The target is an outer membrane autotransporter from an unclassified Brucella, possibly just one domain of it: MTLGAGTATITTDGGKTAQFSNKLTGSGTLAVSGSGTLILSAANDYSGNTTIANGSTLQLGDGSTDGSLAGNVANAGTLTFHNQNGTTFAGEISGAGSLVQNGTGALTLSGDSQSFAGTTTVSGSSLLVSGKLGAR

The starting binder is a nanobody of 119 residues: EVQLQESGGGLVQAGGSLRLSCAASGRTISGYNMGWFRQAPGKEREFVAEITSDGGMRYYADSVKGRFTISRDNAKNTVYLQMNSLKPEDTAVYYCAARRPRSDEFDYWGQGTQVTVSS

The site centers on the target strand from Lys16 to Phe20, flanked by loop residues Gly15, Ser21 and Asn22. The nanobody, numbered sequentially rather than by an antibody scheme, meets it with CDR2 and the adjoining framework. Binder Arg58, Tyr60 and Asp62 form backbone-to-backbone hydrogen bonds with target Gln19, Thr17 and Gly15, respectively, much as neighboring strands do in a sheet. Binder Met57 rests against target Ile10 and Phe20, while binder Phe47, Asp62 and Lys65 gather around target Gly15 to Thr17.

All structures and outcomes here are computed, and none has been checked by experiment. Each step makes one or more substitutions in the incumbent, the best design so far.

The first step puts tyrosine in place of Gly55, which has no consistent target contact, and serine in place of Tyr59, which lies against target Ala18. The pair leaves the nanobody a much weaker predicted binder. The variant cannot be placed reliably on the target, so neither substitution can be singled out, and the starting design stays.

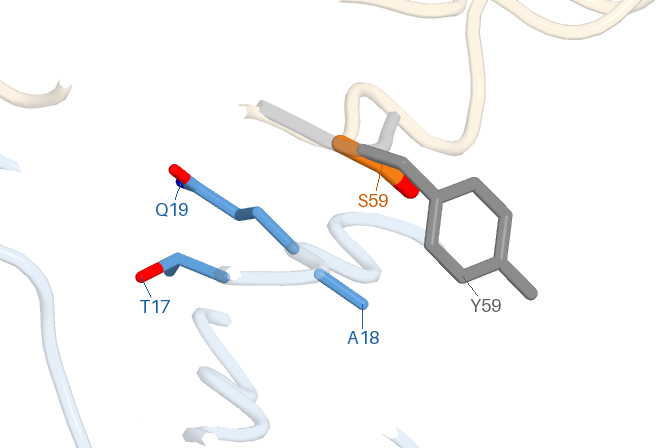
Serine in place of binder Tyr59 near target Thr17, Ala18 and Gln19, with the old side chain gray, the new one orange and target residues blue. Throughout, dashed lines are the polar contacts of just the one model drawn; the text follows the consensus of the predictions, so the two can differ.

Next come phenylalanine in place of Gly56, threonine in place of Tyr59 and serine in place of Arg102. Gly56 grazes target Gln19, Ser21 and Asn22, Tyr59 touches target Ala18, and Arg102 in CDR3 has no lasting contact. For the binder carrying these, predicted association is strongly disfavored relative to the incumbent. No trustworthy pose emerges to explain why, and the set is dropped.

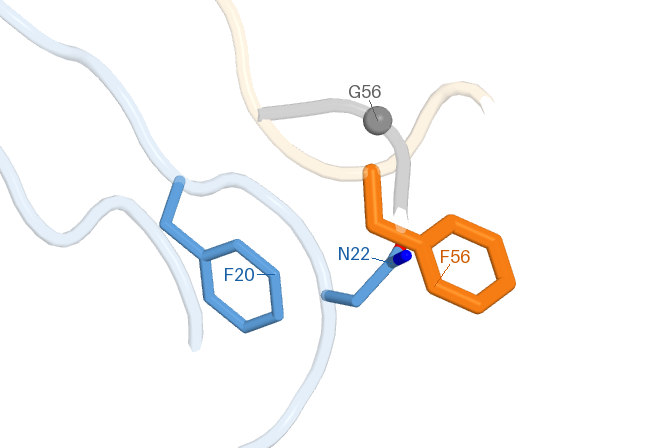
Phenylalanine in place of binder Gly56, overlaid on the earlier design's pose beside target Phe20 and Asn22.

Another step combines phenylalanine in place of Arg58, threonine in place of Tyr59 and lysine in place of Arg99. Arg58 pairs with the backbone of target Gln19, Tyr59 leans on target Ala18, and Arg99 in CDR3 has no regular target partner. With these substitutions, the modelled association seems to improve, and all three enter the incumbent.

Phe58 keeps the backbone bond and Lys99 remains unengaged, but Thr59 now touches target Lys16 as well as Ala18, and binder Met57 also reaches Ala18. Threonine's short, branched side chain favors extended backbones and may suit this strand pairing, though this step alone cannot assign the credit.

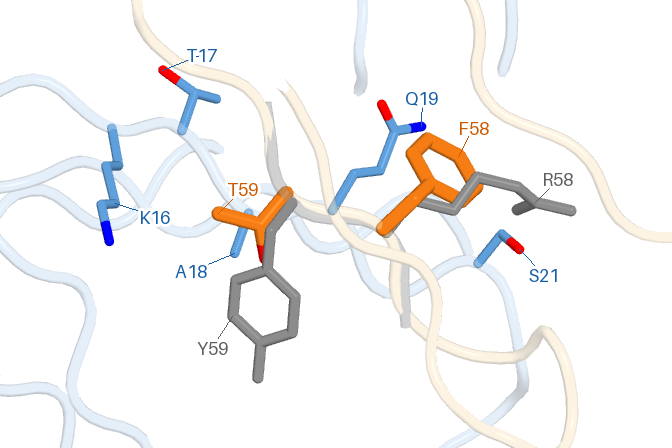
Phenylalanine in place of binder Arg58 and threonine in place of Tyr59, with target Lys16 to Gln19 and Ser21.

Three neighbors then change together: valine in place of Met57, tyrosine in place of Phe58 and phenylalanine in place of Thr59. On the target, Met57 contacts Ile10, Ala18 and Phe20, Phe58 bonds to the Gln19 backbone, and Thr59 touches Lys16 and Ala18. This leaves the binder far weaker in the prediction, with no dependable pose, and the incumbent stands. Valine may be too short to span methionine's hydrophobic patch, but either companion could be responsible.

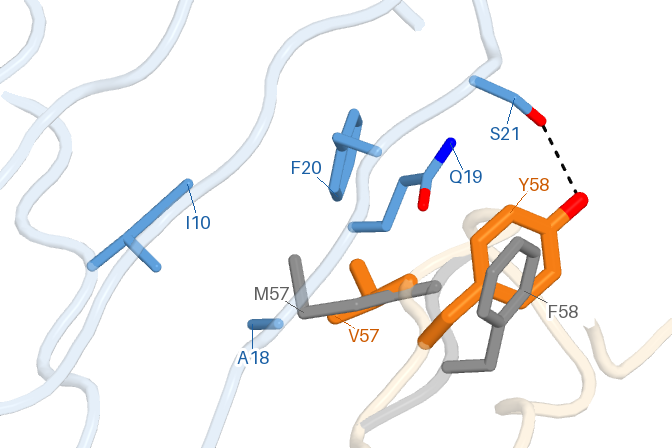
Valine in place of binder Met57 and tyrosine in place of Phe58, with target Ile10 and Ala18 to Ser21.

Now comes tyrosine in place of Thr59 alone, restoring the original residue where threonine meets target Lys16 and Ala18. For this binder, computed association is disfavored relative to the incumbent. Tyr59 keeps Ala18 but misses Lys16, and binder Met57 loses its own contact with Ala18. The larger ring apparently fits this stretch less snugly, and threonine stays.

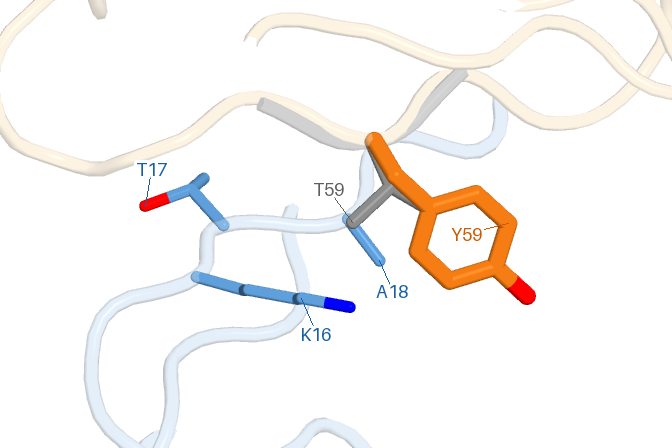
Tyrosine in place of binder Thr59, with target Lys16, Thr17 and Ala18.

The next step puts phenylalanine in place of Gly56, which only brushes target Gln19 to Asn22, and glutamate in place of Asp104, a CDR3 residue without stable target contact. With this pair, predicted association seems to improve, and both are carried forward.

Phe56 settles against target Phe20 and Asn22, and its backbone hydrogen bonds with target Ser21, extending the strand pairing. Glu104 gains no contact, so Phe56 is the likelier contributor, although it is not isolated. The same phenylalanine was in the rejected variant with Arg58 and Ser102, so context seems to matter.

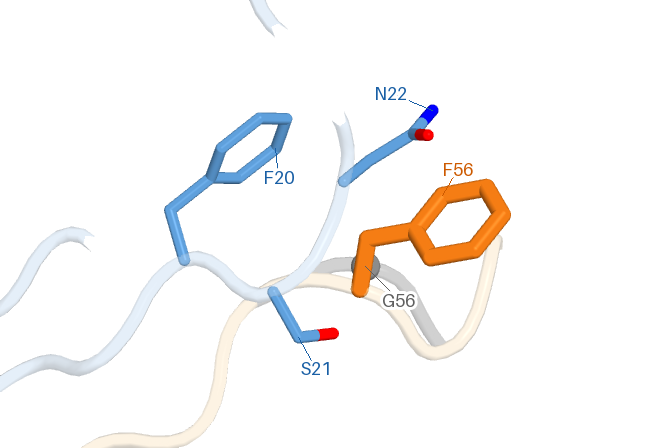
Phenylalanine in place of binder Gly56, with target Phe20, Ser21 and Asn22.

Tyrosine in place of Phe58 then accompanies glutamate in place of Thr59. The old residues supply, respectively, the backbone bond to target Gln19 and the packing against target Lys16 and Ala18. The substitutions leave a binder expected to be much weaker, and neither is kept. Glutamate might look like a natural partner for the target's lysine, but there is no credible pose to support a salt bridge.

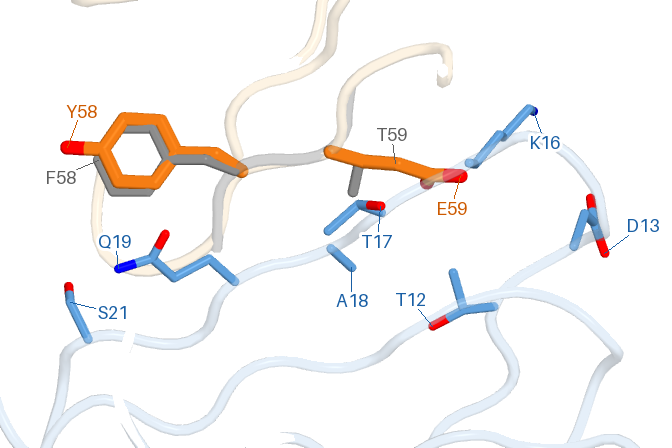
Tyrosine in place of binder Phe58 and glutamate in place of Thr59, overlaid on the earlier pose near target Thr12, Asp13, Lys16 to Gln19 and Ser21.

A single substitution follows, glutamate in place of Phe58, whose steady contact is its backbone bond with target Gln19. For the binder carrying it, predicted association is favored over the incumbent, and Glu58 is adopted. It makes the same backbone bond and nothing new, so the contacts do not explain the gain.

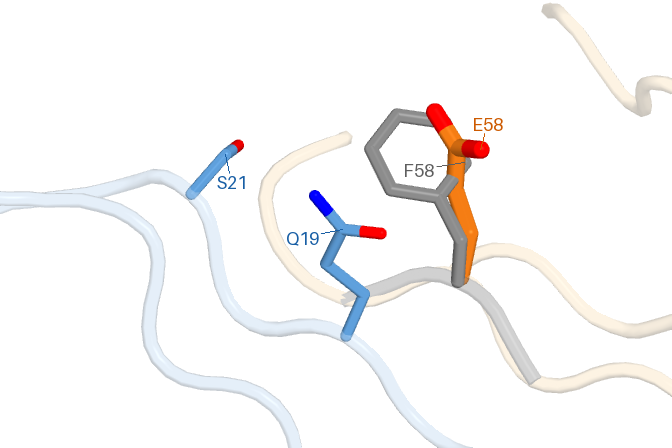
Glutamate in place of binder Phe58, with target Gln19 and Ser21.

Next are glutamate in place of Thr52, glycine in place of Phe56 and tyrosine in place of Thr59. Thr52 has no persistent contact, Phe56 engages target Phe20 to Asn22, and Thr59 touches target Lys16 and Ala18. With these, modelled association seems to deteriorate sharply, and the incumbent remains.

Glu52 finds no partner, and Gly56 only skims the target, without the Ser21 hydrogen bonds. Tyr59 again misses target Lys16, while binder Met57 slips off Ala18. Losses on both sides of Glu58 plausibly add up.

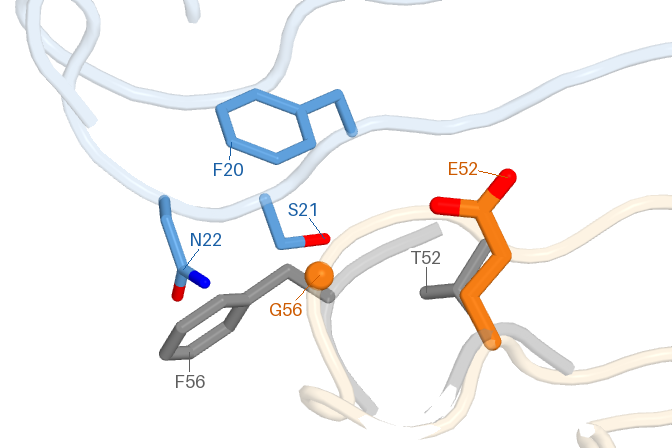
Glycine in place of binder Phe56 and glutamate in place of Thr52, with target Phe20, Ser21 and Asn22.

Another combination has methionine in place of Phe56, arginine in place of Glu58 and tyrosine in place of Thr59. The outgoing residues contact, in order, target Phe20 to Asn22, the Gln19 backbone, and Lys16 with Ala18. This leaves a far weaker predicted binder, which is set aside.

Met56 touches target Met1, Phe20 and Asn22 but lacks the bonds to Ser21. Arg58 keeps its backbone bond, Tyr59 touches only target Ala18, and binder Met57 loses target Ile10 and Ala18. Reaching Met1 apparently does not offset the other changes.

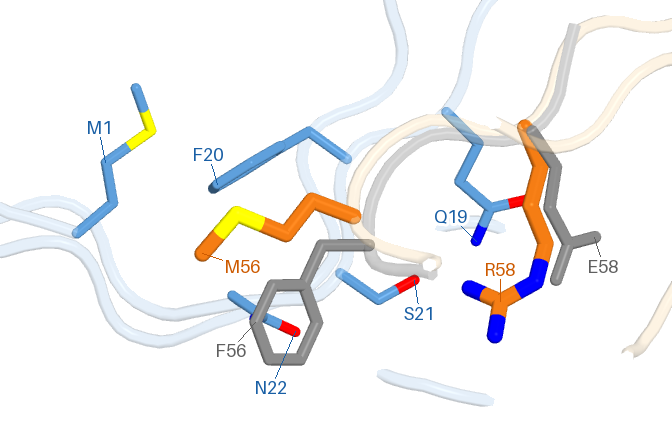
Methionine in place of binder Phe56 and arginine in place of Glu58, with target Met1 and Gln19 to Asn22.

Then come glycine in place of Phe56, phenylalanine in place of Met57 and tyrosine in place of Thr59. Between them, the old residues cover target Ile10, Lys16, Ala18 and Phe20 to Asn22. For this binder, computed association is heavily disfavored relative to the incumbent, which stays. The pose is uncertain, and since the same glycine and tyrosine already appeared in a large loss, this says little about Phe57 itself.

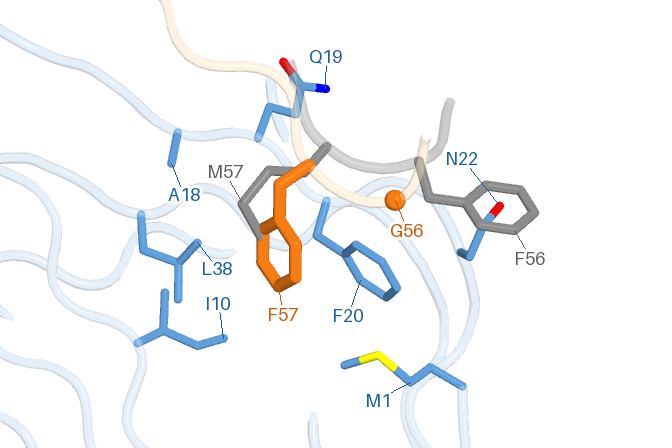
Phenylalanine in place of binder Met57 and glycine in place of Phe56, with target residues including Ile10, Ala18, Phe20 and Asn22.

The following step puts histidine in place of Phe56, arginine in place of Glu58 and asparagine in place of Thr59. The old residues meet target Phe20 to Asn22, Gln19, and Lys16 with Ala18, respectively. With this set, predicted association seems to deteriorate greatly, and nothing is kept. More polar side chains at 56 and 59 may pack less well, but no reliable pose is available to check that.

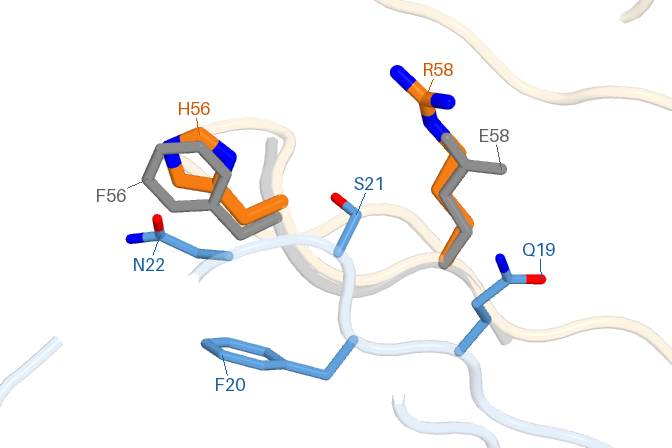
Histidine in place of binder Phe56 and arginine in place of Glu58, overlaid on the earlier pose beside target Gln19 to Asn22.

Leucine now goes in place of both Phe56, which engages target Phe20 to Asn22, and Thr59, which rests on target Lys16 and Ala18. The substitutions leave the modelled binder much weaker and are discarded.

Both leucines keep their predecessors' packing partners, yet the hydrogen bonds to target Ser21 disappear and binder Met57 loses target Ile10. Hydrophobic contact alone seems insufficient here, perhaps because side chain shape also determines how the backbones line up.

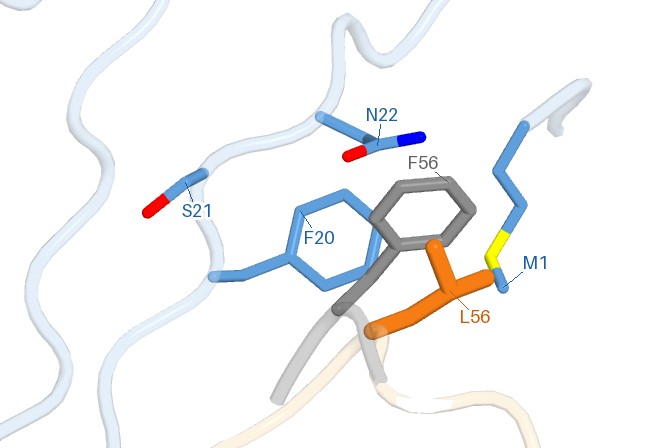
Leucine in place of binder Phe56, with target Met1, Phe20, Ser21 and Asn22.

Leucine in place of Phe56 is next paired with asparagine in place of Thr59, again changing the partners of target Phe20 to Asn22 and of Lys16 and Ala18. For the binder carrying both, predicted association is strongly disfavored, so the incumbent continues. Its placement on the target is too uncertain to separate the two effects.

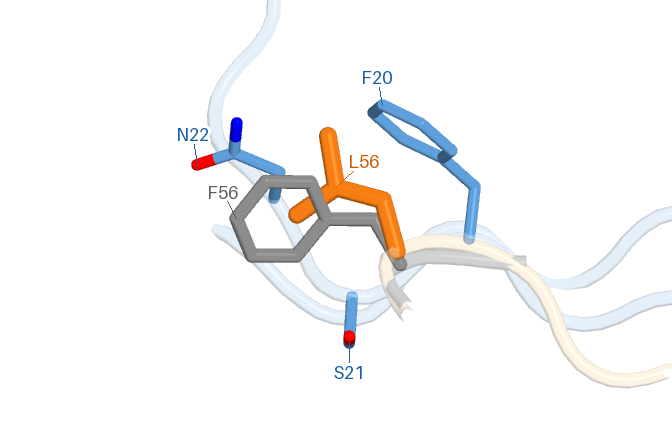
Leucine in place of binder Phe56, overlaid on the earlier pose beside target Phe20, Ser21 and Asn22.

Tyrosine in place of Thr59 returns on its own, now with Phe56 and Glu58 present and the threonine still touching target Lys16 and Ala18. With it, computed association seems to deteriorate steeply, and Thr59 is retained.

As before, position 59 loses target Lys16 and binder Met57 loses target Ala18. This time binder Phe56 also gives up part of its hydrogen bonding to target Ser21, suggesting that the fit at 59 is felt several residues away.

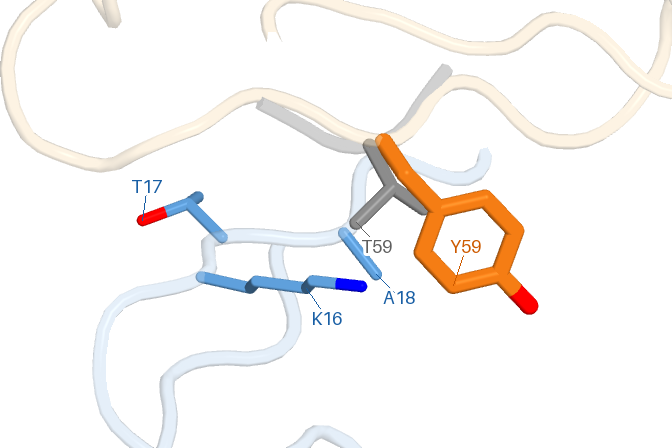
Tyrosine in place of binder Thr59, beside target Lys16, Thr17 and Ala18.

Aspartate in place of Glu58 shortens the side chain by one carbon, where the backbone pairs with target Gln19. The substitution leaves a far weaker predicted binder with no convincing pose, and Glu58 stays. Negative charge alone therefore seems not to explain glutamate's advantage. Aspartate is generally less comfortable in strands, which may contribute.

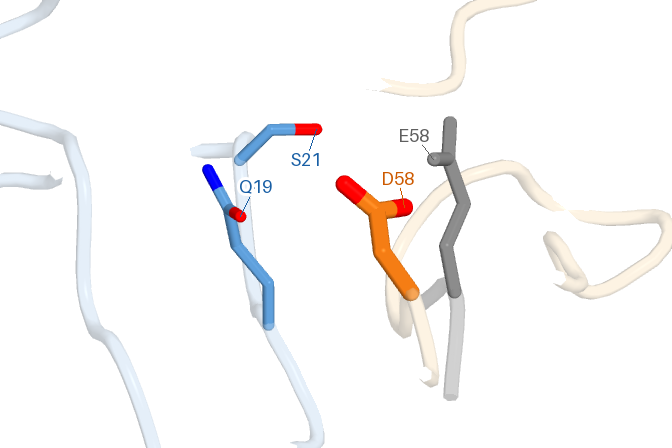
Aspartate in place of binder Glu58, with target Gln19 and Ser21.

The best design overall carries Phe56, Glu58, Thr59, Lys99 and Glu104. It is predicted to bind far better than the start, with a confidently modelled interface.

Its sequence is: EVQLQESGGGLVQAGGSLRLSCAASGRTISGYNMGWFRQAPGKEREFVAEITSDGFMETYADSVKGRFTISRDNAKNTVYLQMNSLKPEDTAVYYCAAKRPRSEEFDYWGQGTQVTVSS

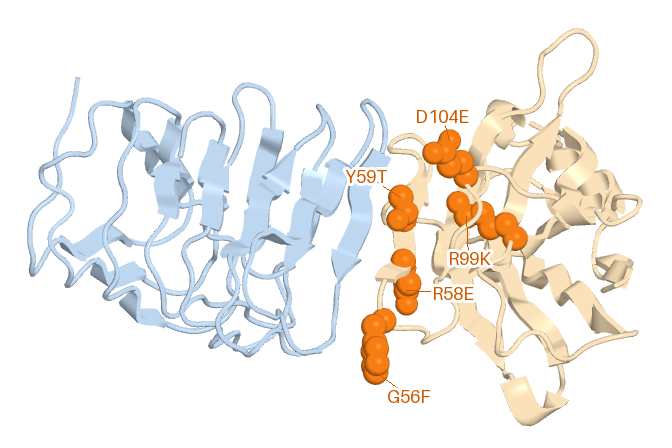
The whole final complex, with the target pale blue, the binder pale orange and side chains that differ from the start as orange spheres.

The predictions favor a binder whose backbone pairs along the target from Gly15 to Ser21, through binder positions 62, 60, 58 and 56. Framework residues Phe47, Tyr60, Asp62 and Lys65 hold the end around target Gly15 to Thr17, though no alternatives were tried. The CDR3 residues Lys99 and Glu104 make no steady contact and have no demonstrated benefit of their own.

In CDR2, the favored side chains are phenylalanine at 56 against target Phe20 and Asn22, flexible, hydrophobic methionine at 57 across target Ile10, Ala18 and Phe20, glutamate at 58 opposite target Gln19, and compact threonine at 59 against target Lys16 and Ala18. Single substitutions support the choices at 58 and 59, while those at 56 and 57 rest on combined changes.

The clearest things to avoid are aspartate at 58 and tyrosine at 59. More broadly, the predictions disfavor every variant that replaces Phe56, Met57 or Thr59, and favor keeping both the hydrogen bonds to target Ser21 and the full reach of binder Met57.